# Editing a nanobody against a Gottesmanbacteria plasmid stabilization protein

The starting design is a nanobody that sits on a mix of helix, strand and loop in its target, a plasmid stabilization protein from Candidatus Gottesmanbacteria.

Target: MKQIVFSTSFRKAYRERIVLHPHLVKLFRKKFKIFKSKDQVELYIHALGGRMTGQSAFFLDYDLRLVFKETKNSYIFIDIGTHPQVYQ

Starting design: QVQLQESGGGLVQAGGSLRLSCAASGSTSNIFLVGWYRQAPGKEREQVAGIFRDGITGYADSVKGRFTISRDNDTVYLQMNSLKPEDTAVYYCAAKQPSPLRRFSSTEYWGQGTQVTVSS

The predicted pose of the binder on its target:
Amino acid sequence: MKQIVFSTSFRKAYRERIVLHPHLVKLFRKKFKIFKSKDQVELYIHALGGRMTGQSAFFLDYDLRLVFKETKNSYIFIDIGTHPQVYQ
Amino acid sequence: QVQLQESGGGLVQAGGSLRLSCAASGSTSNIFLVGWYRQAPGKEREQVAGIFRDGITGYADSVKGRFTISRDNDTVYLQMNSLKPEDTAVYYCAAKQPSPLRRFSSTEYWGQGTQVTVSS
């Protein structure tokens, strides 16, 4: 498994949008465990296009998603939020 | 309330194909995710495929390239090609809606299941 790096922008988004909501913290932890596993079907990992080409996303729930980038040595978590928060 | 009805299961020889249908009725307008799951005897239920309202799909590694999920209005299909005996299971569809009780929570509805049996 490649190293997972939480970027400054991800940590800011997590603090502002997730940490104060215990059910979202629990949801993130569940999806993060799945991200580290072999069977990732529950995440719906997909590539992003347009100005976000080279990045990917997966879903935590209804309108909550995590944006990341894969490099040779790492996955870099970039953002977490609703569709308009992350995909504008 | 949402009701889900699966159809299309049956007995098929290895290498054959089946198409499962999951028809949703009731308060369906805000369903955002439909998934297909399967459970073989003595095993845990596992997700095999899913589709979001915006068309993003996901597949388990064991079915990639062989199964295709698609949606037409309130009906979700699972096209199963190149079937193998290890695909034998009860197949369930499940749908998720946003919960009215809490933001970023969802309510999940399940169908009754349809048996798929693949003979060698």

Numbering is sequential along each chain, not an antibody scheme. All structures and outcomes here are a model's predictions, plausible but untested.

The binder's L33 (CDR1), F52 and I56 (CDR2) and Q47 (framework) cover a target patch made of V41, Y44, H46 and F59. Its F32 (CDR1) and P98 (CDR3) meet target Y62. Further along CDR3, R102 and R103 reach target H23, while F104 lies against target L24, L64 and T82.

## 1. R to H at position 102

The binder's R102 rests against H23 in a target helix. Shortening it to histidine is predicted to be neutral, so the starting design remains the running best. H102 makes no consistent contact with the target, which suggests that the arginine's contact contributes little.

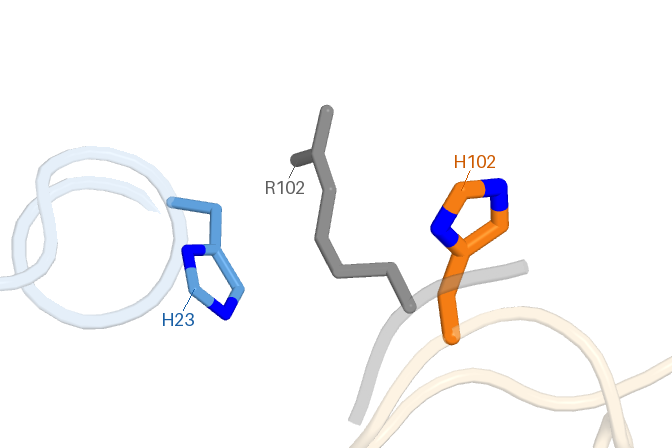
R to H at position 102 near target H23, with the old side chain gray, the new one orange and target residues blue. Only one of the repeated predictions is pictured each time, with dashes for its possible hydrogen bonds; only those that persist from model to model count as bonds in the text.

## 2. S to L at position 105

In CDR3, S105 only grazes target H23 and D61. With leucine there, the design scores above the start and becomes the running best. L105 lies against H23, probably covering more of the ring than serine can. The binder's S106 also gains a hydrogen bond to target D61, and its Q47 reaches target E42, so some benefit may be indirect.

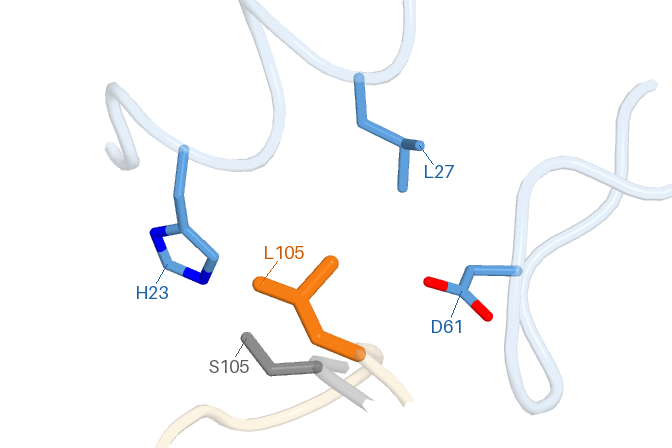
S to L at position 105, with target H23, L27 and D61.

## 3. F to L at position 32

In the running best, F32 contacts the target's aromatic F59 and Y62. Leucine is predicted to be deleterious, and the model cannot place this binder reliably. Leucine keeps the hydrophobic character, so the flat shape of the ring may be what matters.

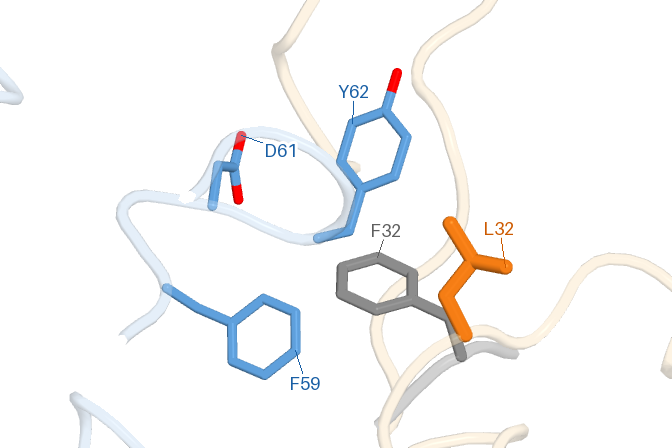
F to L at position 32, with target F59, D61 and Y62.

## 4. G to A at position 58

G58 in CDR2 lies at the edge of contact with target V41 and Y44. Adding a methyl group gives a predicted gain, and this design takes over as the running best. A58 now sits against both residues, likely filling a small nonpolar gap.

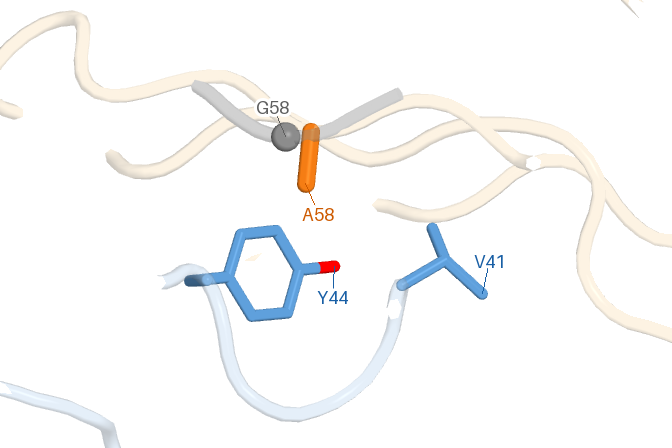
G to A at position 58, with target V41 and Y44.

## 5. A to V at position 58

Valine replaces the alanine that has just settled against target V41 and Y44. The design scores far below the running best. V58 keeps Y44 but loses V41, and the binder's K96 comes near target K31, another positive charge. The gap seems to have room for a methyl but not a branched side chain.

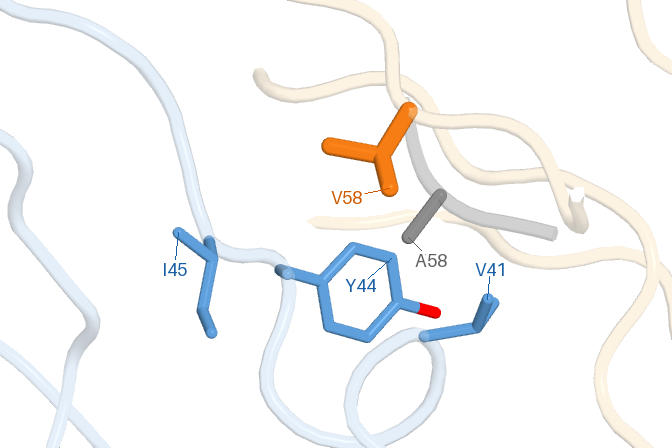
A to V at position 58, with target V41, Y44 and I45.

## 6. L to F at position 105 and S to L at position 106

Both edits are in CDR3. At this stage L105 brushes target L27, D61 and Y62, while S106 hydrogen bonds to D61 through both backbone and side chain. Together the edits bring a large predicted loss, with no dependable binding pose. Added bulk or the missing serine hydroxyl could be responsible, and this design cannot separate them.

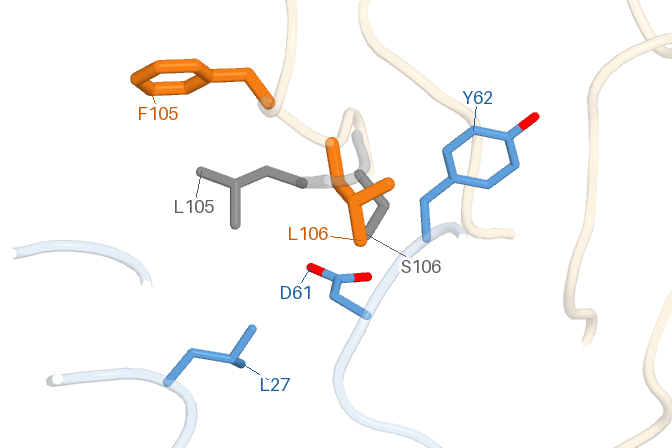
L to F at position 105 and S to L at position 106, laid onto the earlier design's pose, with target L27, D61 and Y62.

## 7. I to W at position 51

I51 in CDR2 has only glancing contact with target Y44. Tryptophan scores below the running best. W51 gets no better hold on Y44, although the binder's R53 now touches target Y62 and forms a salt bridge with D63. That also puts R53 near the target's positive R65. These mixed changes leave the cause unclear.

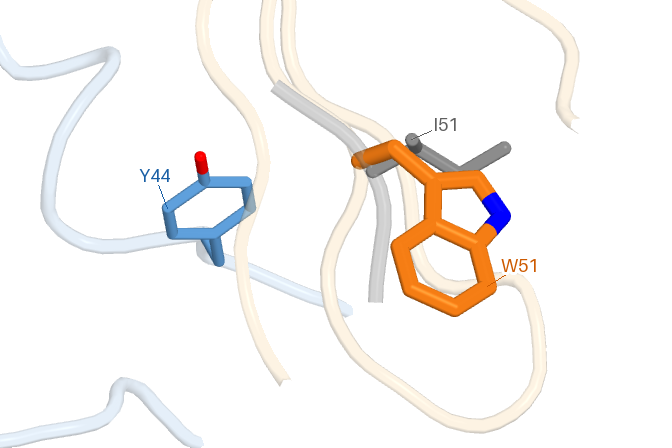
I to W at position 51, with target Y44.

## 8. F to Y at position 32

This edit adds a hydroxyl to the ring that lies against target F59 and Y62. It is predicted to be strongly deleterious. Y32 keeps Y62 and hydrogen bonds to target D61, but gives up F59. Taken with the leucine result, this suggests a site that needs a ring with no polar tip.

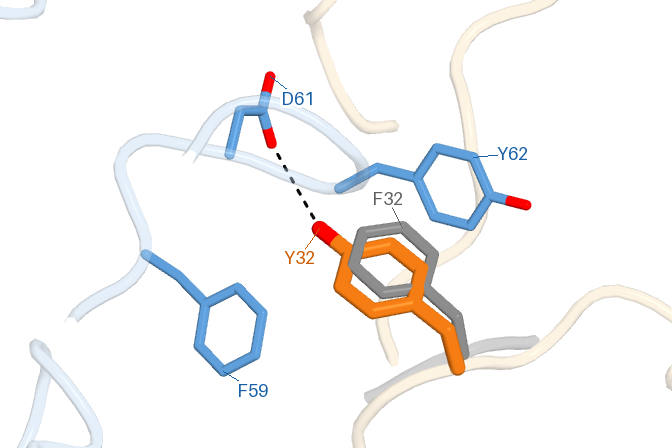
F to Y at position 32, with target F59, D61 and Y62.

## 9. G to R at position 50

G50 in CDR2 just skims target Y44. Arginine produces a large predicted loss, and the model finds no convincing way to seat the binder. With the backbone already so near Y44, there is probably no room for a long, charged side chain.

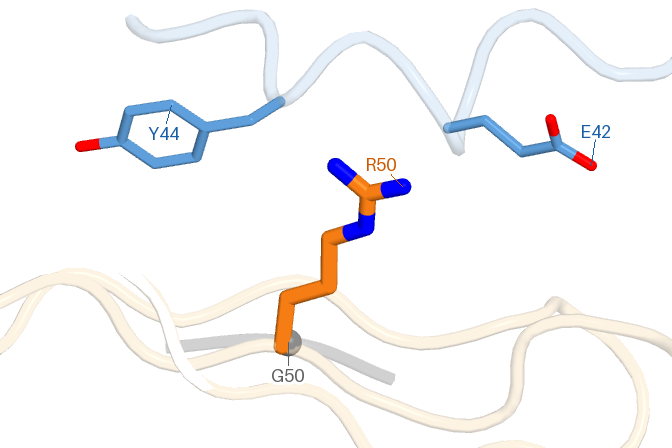
G to R at position 50, with target E42 and Y44.

## 10. S to H at position 106

Here S106, hydrogen bonded to target D61, is edited alone. The histidine design scores far below the running best, and its placement is uncertain. Histidine can donate a hydrogen bond, but its ring is likely too large to reproduce serine's close fit to the carboxylate.

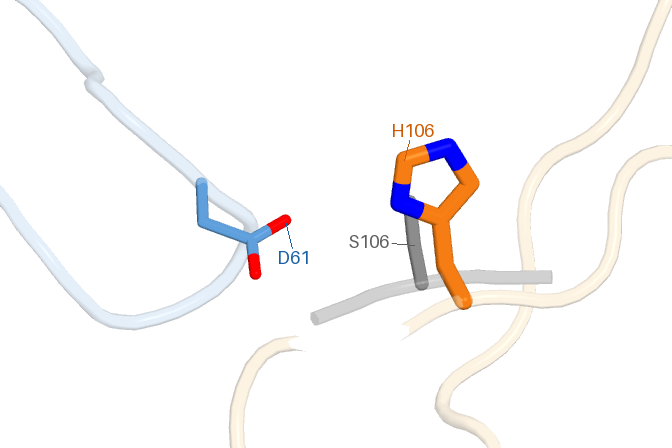
S to H at position 106, with target D61.

## 11. F to I at position 52 and S to Y at position 106

The binder's F52 spans target Y44 and F59, and its S106 holds target D61. The combined edit is predicted to be highly deleterious. I52 keeps both partners, but Y106 merely leans on D61 without hydrogen bonding. The binder's F104 trades target T82 for D61, and R103 gains a salt bridge with target D63. Given design 10, losing the serine is a plausible cause, though I52 may contribute.

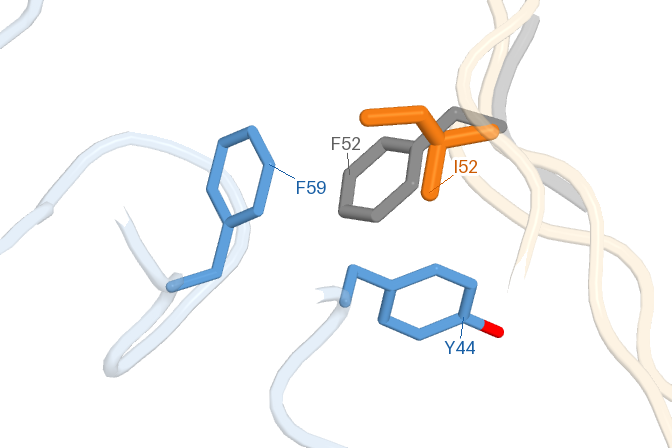
F to I at position 52, with target Y44 and F59.

## 12. L to Y at position 33

L33 in CDR1 touches target Y44 and F59. With tyrosine, the predicted loss is large, and the model settles on no trustworthy arrangement. A rigid ring may be too bulky beside these target aromatics.

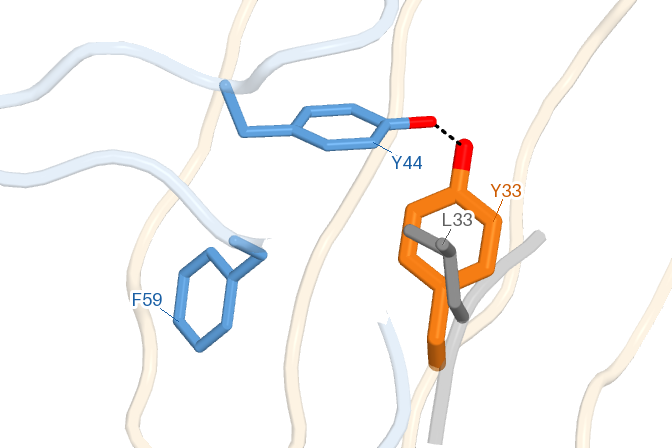
L to Y at position 33, with target Y44 and F59.

## 13. L to Q at position 33 and Q to V at position 97

L33 again starts against target Y44 and F59, whereas Q97 in CDR3 has no lasting target contact. The pair is predicted to be beneficial, and both edits enter the running best. Q33 lets go of F59 but stays against Y44 and hydrogen bonds to it, as a slim, flexible amide is well suited to do. V97 also stays off the target, yet it could shape CDR3, so neither edit can take the credit alone.

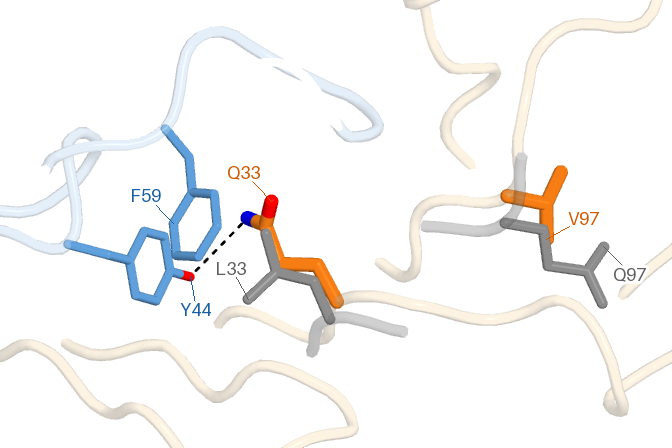
L to Q at position 33 and Q to V at position 97, with target Y44 and F59.

## 14. F to M at position 52

Methionine replaces the CDR2 ring that bridges target Y44 and F59. This design scores above the running best and replaces it. M52 keeps both contacts, and its flexible chain may fit between the rings more comfortably. The binder's Q33 loses its hydrogen bond to Y44, so that bond appears dispensable. Its Q47 leaves target E42, and its E46 moves away from target D39. That separates two negative charges, but the same happens in designs 1, 5 and 11 without a gain.

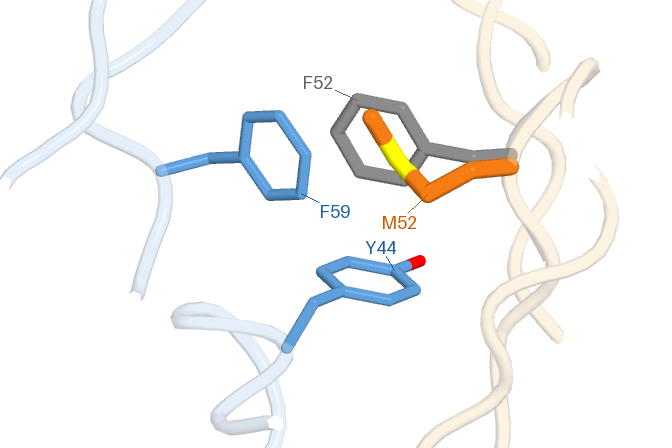
F to M at position 52, with target Y44 and F59.

## 15. I to T at position 56 and F to N at position 104

The binder's I56 covers target H46 and F59. Its F104 nestles among target L24, D63, L64 and T82, with a backbone hydrogen bond to Y62. Making both smaller and polar is predicted to be severely deleterious. T56 trades F59 for Y44, N104 retains only L64, and the binder's K96 loses a salt bridge with target D61. Reduced nonpolar burial is a likely reason, at either site or both.

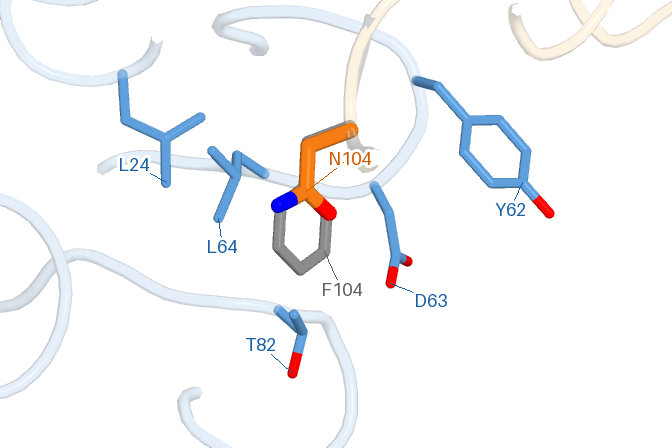
F to N at position 104, with target L24, Y62, D63, L64 and T82.

## 16. F to I at position 104

This time F104 alone changes, in its pocket of target L24, D63, L64 and T82. Isoleucine scores far below the running best. I104 keeps L64 and T82 and makes backbone hydrogen bonds with Y62 and D63, but misses L24. As in design 15, the binder's F32 and K96 lose their contacts with target D61. The pocket seems to need the ring's reach as well as its hydrophobicity.

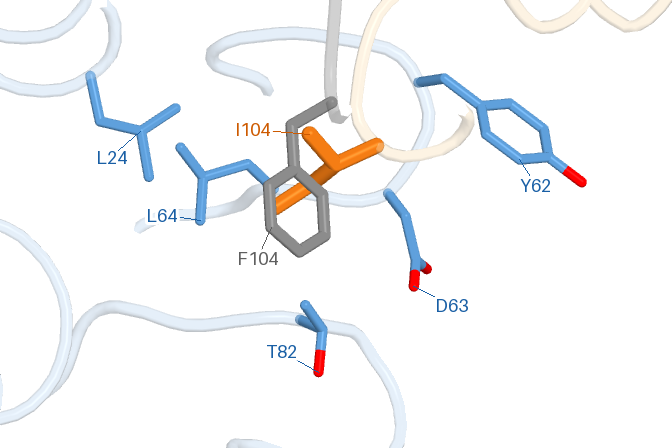
F to I at position 104, with target L24, Y62, D63, L64 and T82.

## The final design

Design 14 is the best overall, scoring far above the start with a confidently predicted interface. It carries L to Q at position 33, F to M at position 52, G to A at position 58, Q to V at position 97 and S to L at position 105.

Final design: QVQLQESGGGLVQAGGSLRLSCAASGSTSNIFQVGWYRQAPGKEREQVAGIMRDGITAYADSVKGRFTISRDNDTVYLQMNSLKPEDTAVYYCAAKVPSPLRRFLSTEYWGQGTQVTVSS

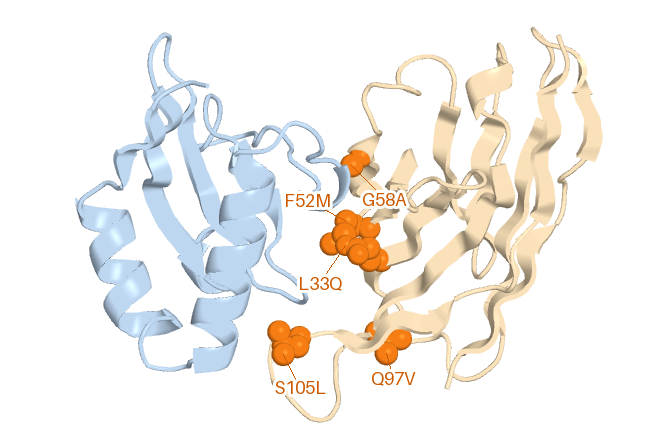
The final complex, with the target pale blue, the binder pale orange and side chains that differ from the start as orange spheres.

## What this target wants from a binder

Around target V41, Y44, H46 and F59, the predictions favor a close fit with modest side chains. That means alanine at binder position 58 and methionine at 52, alongside the original Q47, G50, I51 and I56. Glutamine at 33 is supported only together with valine at 97.

Along the target loop from D61 to L64, they favor phenylalanine at binder position 32 against Y62, serine at 106 hydrogen bonding to D61, and phenylalanine at 104 reaching across to L24. Leucine at 105 suits target H23, while the contact from 102 seems to matter little.

The predictions argue against large side chains at binder positions 33, 50, 51 and 106, valine at 58, and replacing either phenylalanine, even conservatively. A new hydrogen bond or salt bridge is no assurance of a predicted gain, especially when it comes with the loss of a well-fitted contact.